Scientist: The starting design is a 76-residue minibinder against phosphoglucosamine mutase from Nitrososphaerota.

Target: MTRLGDSRKHCVTTDKFIGIESNYMGKLFGTNGVRGVFSEDFTLEFVHDLVLAISTYFKEGTILVGYDGRDSSSVISKLVCSTLNFAGLDCHLAGLVPTPCLEFATKTLGYNGGIMITASHNPPEYNGIKPVASDGVEVSREDENVIEEIFFKKIGNKILLRGVQQKMMIERFKHISMG

Starting binder: MEILEEKEEEDGSRFAAVQFEYEGAVFRAVLAAAPGDQPMLLLKAPDGEFRPRTIDSFDDDEEVVEEVVEEYLEEQ

This is the structural model for those sequences.
Amino acid sequence: MTRLGDSRKHCVTTDKFIGIESNYMGKLFGTNGVRGVFSEDFTLEFVHDLVLAISTYFKEGTILVGYDGRDSSSVISKLVCSTLNFAGLDCHLAGLVPTPCLEFATKTLGYNGGIMITASHNPPEYNGIKPVASDGVEVSREDENVIEEIFFKKIGNKILLRGVQQKMMIERFKHISMG
Amino acid sequence: MEILEEKEEEDGSRFAAVQFEYEGAVFRAVLAAAPGDQPMLLLKAPDGEFRPRTIDSFDDDEEVVEEVVEEYLEEQ
Repeated sequence: MTRLGDSRKHCVTTDKFIGIESNYMGKLFGTNGVRGVFSEDFTLEFVHDLVLAISTYFKEGTILVGYDGRDSSSVISKLVCSTLNFAGLDCHLAGLVPTPCLEFATKTLGYNGGIMITASHNPPEYNGIKPVASDGVEVSREDENVIEEIFFKKIGNKILLRGVQQKMMIERFKHISMG
Repeated sequence: MEILEEKEEEDGSRFAAVQFEYEGAVFRAVLAAAPGDQPMLLLKAPDGEFRPRTIDSFDDDEEVVEEVVEEYLEEQ
């Protein structure tokens, strides 16, 4: 046993926390991003931690954020943008846009990445988060593995606790309040 | 108006990224049209704000772009 003799119960609990049971063997991403039921699986804490991991993957720069017309999308987009800012990234909000439009704009308008908030054809209580690389293509499976490693190893939380991201947010606040 | 990039998807969706100057400032926009959907325009202002808007067609894009820019400037 790699742990104190208790391993499988923690994995099962984590699987239920992030939603789809068959896709949760230490994974977040399915075929079309990370999906879950708003408020139940997509809690404020989960979305925040997921976006921190995505922010760590992007590292720096400006992220284009868009969403579909689901009721929860506007709320999630504000949390996503706030979390990006807390992580030291800029956020430009494209608003209500189709996924292909977000992807093309991410590439052609020079963003470091994009985040699309959508659950496609899932029931209305679902939503999802889909990161887009700077070339306007959904992040690769390899990149998804990197984001998952960051999320599960809590590297994003470690970076936050070291104060680097907090320092960047404080510098932005000081700049705005001094203007 | 300068076209920076164009793309057409296999399903017939068309996209164009454009750059233009209006009253001394440089703006960029993405024009998007999918078959069966109303075309839309995303205006990226010099400060990075976006103005998503539906438009009637790409043929009217210069007039629509100017209108969206004017609305943006009035809100500044």

How does it sit?

Colleague: Its strands cover the target helix spanning Pro100 to Leu109. Binder Phe15, Ala17 and Val30 surround target Phe104, while Glu5 makes a salt bridge with target Lys107. Binder Lys44 hydrogen-bonds to the backbone of target Leu109, and Phe50 lies near target Ala94 and Tyr111. All structures and outcomes here are computed predictions, unverified by measurement.

Scientist: Evaluate Glu5 to Ile, Leu42 to Phe and Lys44 to Arg together: better binder, worse, or equivalent?

Colleague: Worse, by prediction. The variant has no reliable placement. Ile cannot keep the salt bridge to target Lys107, but any of the swaps could be responsible.

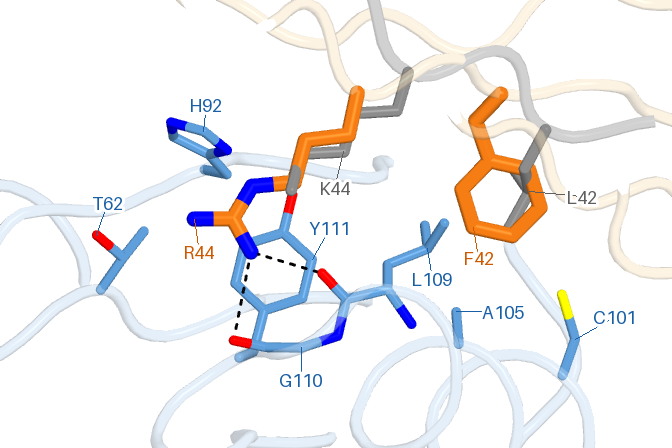
Lys44 to Arg and Leu42 to Phe near target Ala105, Leu109 and Tyr111, with old side chains gray, new ones orange and target residues blue. Only one of the repeated predictions is pictured each time, with dashes for its possible hydrogen bonds; the text goes by what most predictions agree on, which may be fewer bonds.

Scientist: Should I expect Ala17 to Leu, Arg28 to Phe and Leu42 to Phe to boost binding?

Colleague: No, expect a steep decline, with no dependable pose. Ala17 sits against target Phe104 and Thr108, and Arg28 against Leu109. Bulkier residues at 17 and 42 may crowd the interface.

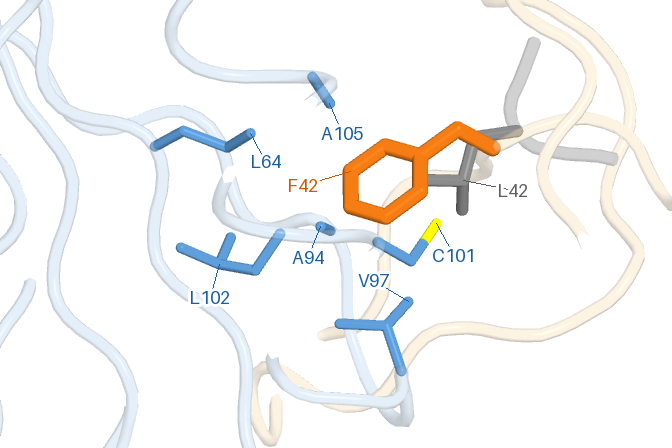
Leu42 to Phe, overlaid on the parent's pose, near target Ala94, Cys101 and Ala105.

Scientist: What's the effect of Glu5 to Lys, Ala16 to Gln and Val30 to Asn?

Colleague: Negative, and strongly so in the prediction, which settles on no clear pose. Lys5 could repel target Lys107, and Asn30 puts a polar group where Val meets target Phe104, Ala105 and Leu109. Ala16 only grazes the target.

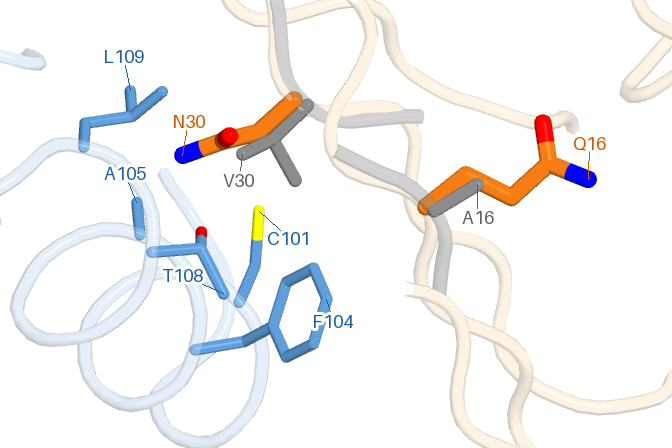
Val30 to Asn and Ala16 to Gln, overlaid on the parent's pose, near target Phe104, Ala105 and Leu109.

Scientist: Evaluate Phe15 to Leu: better, worse, or equivalent?

Colleague: A better predicted binder, and the new parent. Both residues rest on target Pro100, Cys101 and Phe104, so the contacts don't explain the gain. The smaller hydrophobe may simply fit more comfortably.

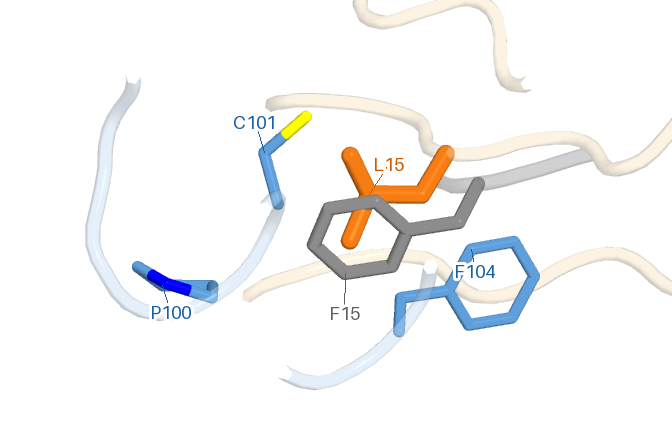
Phe15 to Leu beside target Pro100, Cys101 and Phe104.

Scientist: Should Lys44 to Leu boost binding?

Colleague: No, expect a decline. Leu cannot donate the side-chain hydrogen bond to target Leu109, and it loses steady contact altogether. The binder shifts, gaining contacts at target His92 and Ala94 while Met40 leaves target Val97.

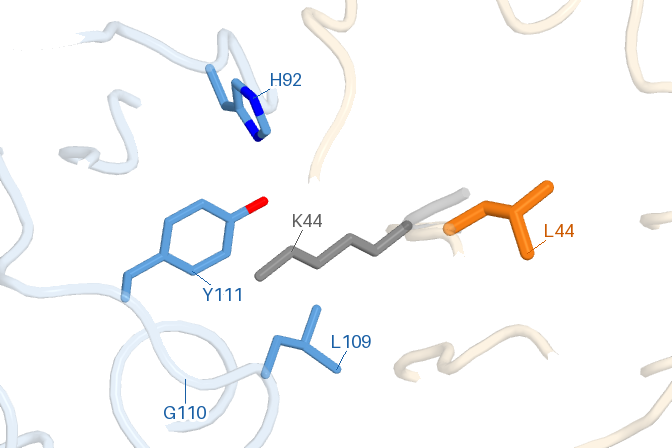
Lys44 to Leu near target Leu109 and Tyr111.

Scientist: What's the effect of Leu15 to Lys?

Colleague: Strongly negative in the prediction, with no trustworthy pose. The patch formed by target Pro100, Cys101 and Phe104 probably cannot compensate for burying a charge.

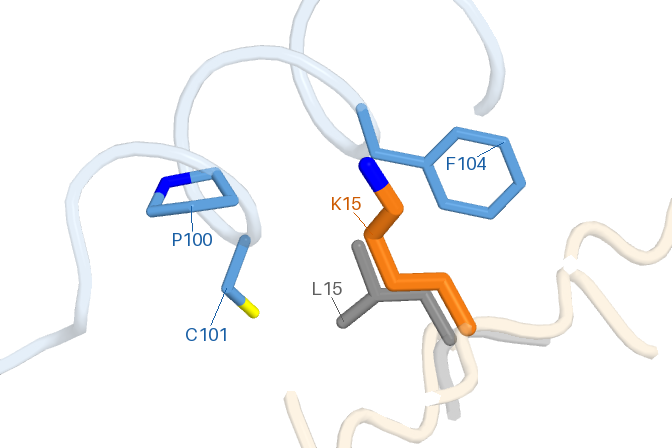
Leu15 to Lys near target Pro100, Cys101 and Phe104.

Scientist: How do Phe50 to Leu, Pro52 to Asn and Glu74 to Ala rate together?

Colleague: A far better predicted binder, so this becomes the parent. Leu50 keeps to target His92 and Ala94, giving up Phe's wider reach and its backbone bond to His92. Where Pro52 just leans on target Ala94, Asn hydrogen-bonds to its backbone. Binder Met40 also gains target Cys101, while position 74 stays off the interface. This variant alone cannot apportion the credit.

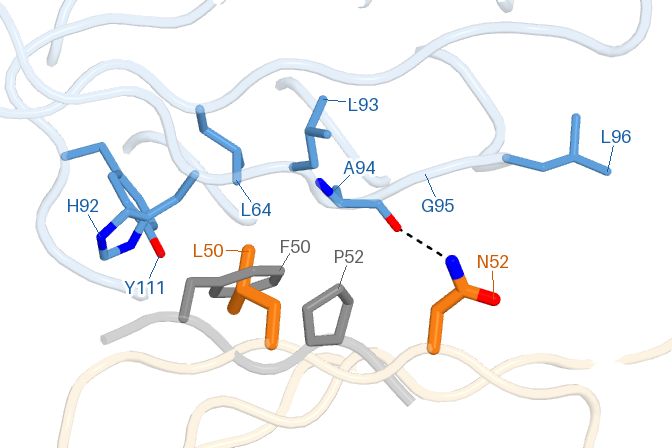
Phe50 to Leu and Pro52 to Asn near target His92, Ala94 and Tyr111.

Scientist: Should I expect a boost from Glu5 to Asp with Leu42 to Tyr?

Colleague: No, expect a large decline. Asp5 loses the salt bridge. Tyr42 trades target Ala94 for Val97, Pro98 and Cys101, and the pose shifts. Binder Met40 and Ala32 lose their contacts with those same residues, suggesting that the ring displaces them.

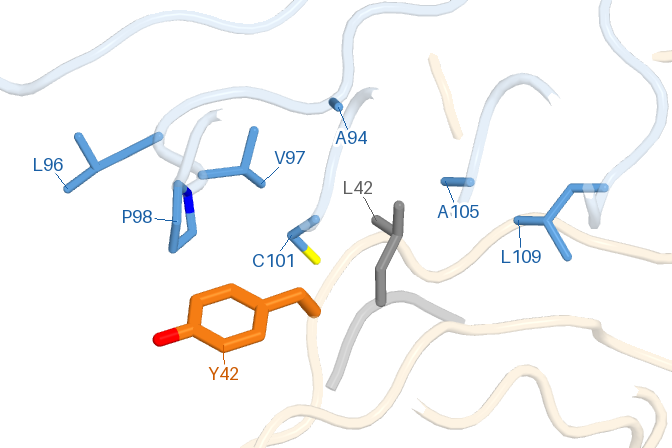
Leu42 to Tyr near target Ala94, Val97, Pro98 and Cys101.

Scientist: And the effect of Glu5 to Asp alone?

Colleague: Negative, as modelled. Asp still touches target Phe104 and Thr108, but seems too short to reach Lys107. The drop is smaller than with Tyr42, implying that the ring adds its own cost.

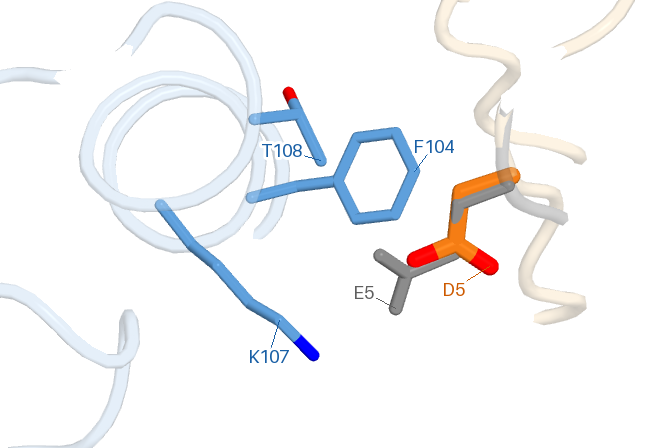
Glu5 to Asp beside target Phe104, Lys107 and Thr108.

Scientist: Evaluate Glu5 to Pro.

Colleague: A far worse predicted binder. Position 5 loses its hold on the target, and binder Lys7, Leu15 and Ala17 each shed contact, despite gains elsewhere. Proline lacks a backbone NH and may distort the strand.

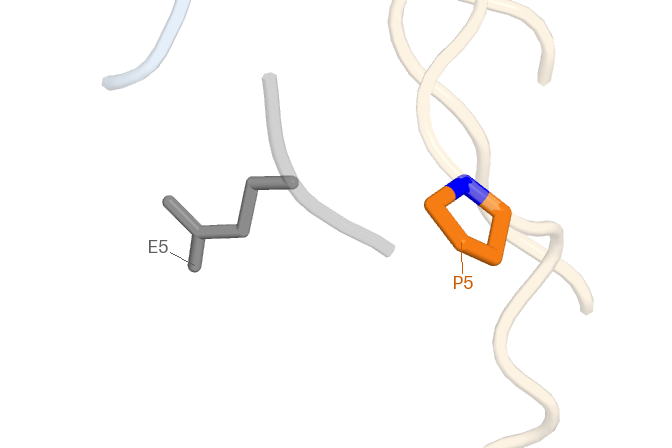
Glu5 to Pro, with the parent overlaid on the variant's pose.

Scientist: Should Glu6 to Thr with Lys44 to Gln boost binding?

Colleague: Yes, a boost is predicted, and both swaps carry forward. Gln44 keeps the packing and backbone hydrogen bond at target Leu109, and adds a bond to Tyr111. Position 6 only brushes target Phe104 either way. The new bond is a plausible cause, though Thr could also steady its strand.

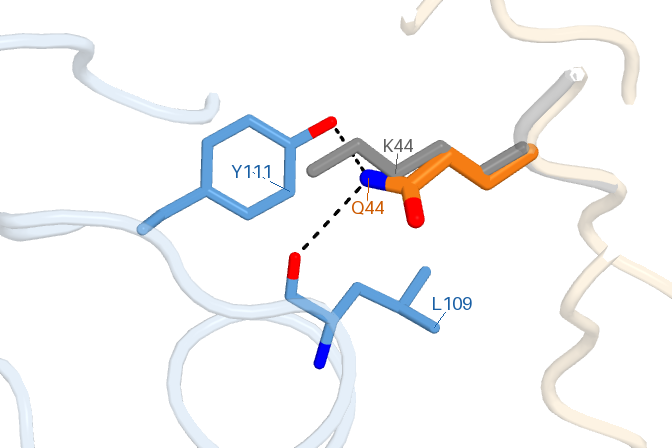
Lys44 to Gln beside target Leu109 and Tyr111.

Scientist: What does Glu5 to Thr do?

Colleague: Negative, by prediction. Short, neutral Thr keeps target Phe104 but loses Thr108 and the Lys107 salt bridge.

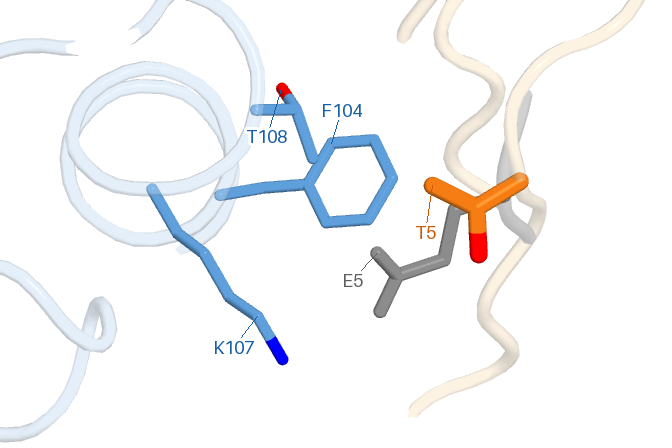
Glu5 to Thr near target Phe104, Lys107 and Thr108.

Scientist: Evaluate Glu5 to Gln, Leu15 to Phe and Ala17 to His together.

Colleague: Far worse predicted binding. Gln5 has Glu's length without its charge, and retains only target Phe104. Phe15 undoes an earlier gain while touching the same residues. His17 adds a hydrogen bond to the backbone of target Thr108, but that doesn't rescue the combination.

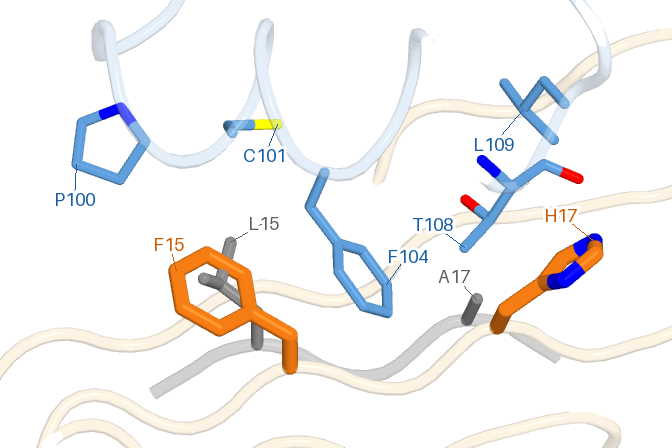
Leu15 to Phe and Ala17 to His near target Pro100, Phe104 and Thr108.

Scientist: Should I expect Arg28 to Thr, Leu42 to Met and Asn52 to Gly to boost binding?

Colleague: No, expect a sharp decline. Thr28 still meets target Leu109, and Met42 trades target Cys101 for Ala105. Gly52 forfeits the bond to target Ala94. Binder Gln44 also loses its bond to Tyr111, and Leu50 leaves His92, so this whole edge may loosen.

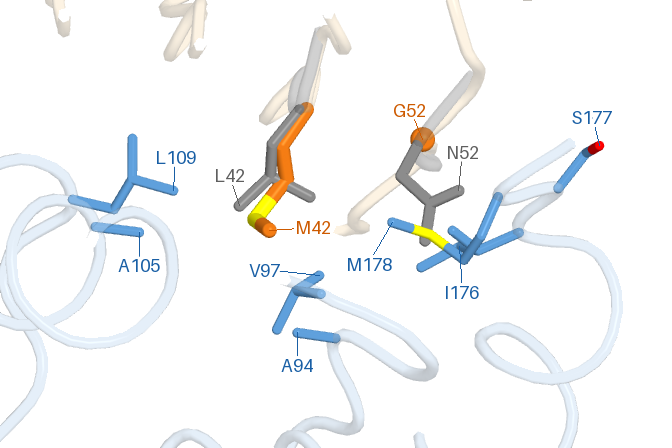
Leu42 to Met and Asn52 to Gly near target Ala94 and Ala105, with the parent overlaid on the variant's pose.

Scientist: What's the effect of Leu50 to Phe?

Colleague: Negative in the prediction. The ring reaches target Leu64, Leu93, Leu109 and Tyr111, but binder Gln44 and Gly48 lose their bonds to target Leu109 and His92, and Met40 leaves Cys101. The wider packing apparently costs its neighbors more than it earns.

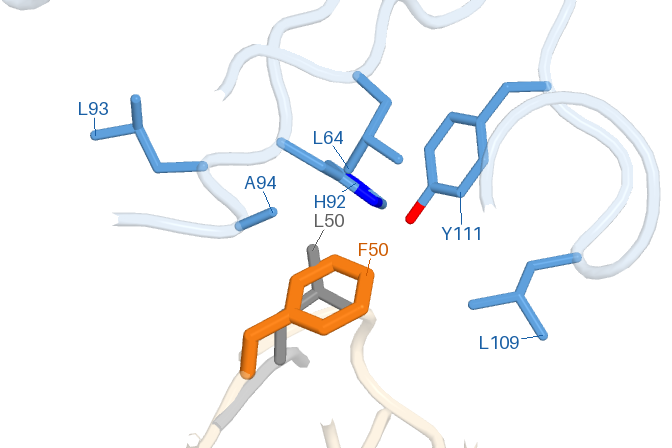
Leu50 to Phe near target Leu64, His92, Ala94 and Tyr111.

Scientist: Which design is best overall?

Colleague: The current parent, carrying Glu6 to Thr, Phe15 to Leu, Lys44 to Gln, Phe50 to Leu, Pro52 to Asn and Glu74 to Ala. It is predicted to bind far better than the start, with a confidently modelled interface.

Final binder: MEILETKEEEDGSRLAAVQFEYEGAVFRAVLAAAPGDQPMLLLQAPDGELRNRTIDSFDDDEEVVEEVVEEYLAEQ

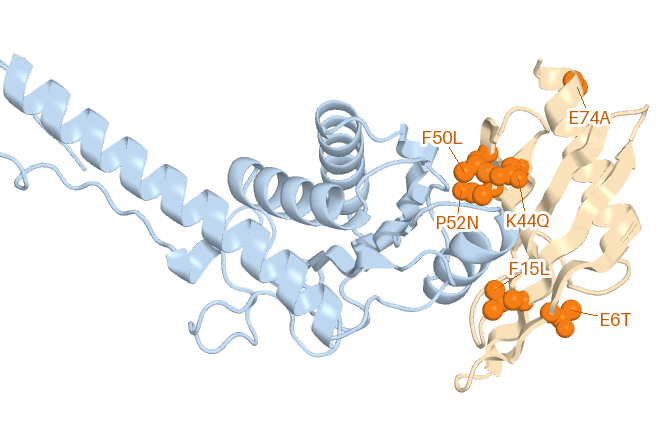
The final complex, with the target pale blue, the binder pale orange and changed side chains as orange spheres.

Scientist: So what does this target want from a binder?

Colleague: The predictions favor modest nonpolar side chains over the target helix and adjoining loop: binder Leu15, Ala17, Val30, Ala32, Met40 and Leu42. Leu is preferred over Phe at both 15 and 50.

Around that core, they favor Glu5, with the length and charge to pair with target Lys107, and a hydrogen-bond donor at 44 for target Leu109. Gln44, which also reaches target Tyr111, and Asn52, bonded to target Ala94, look useful, though neither is tested alone. Gly48 adds a backbone bond to target His92.

They argue against a charge at 15, Leu at 44, shortening Glu5 or replacing it with proline, and probably aromatic rings at 42.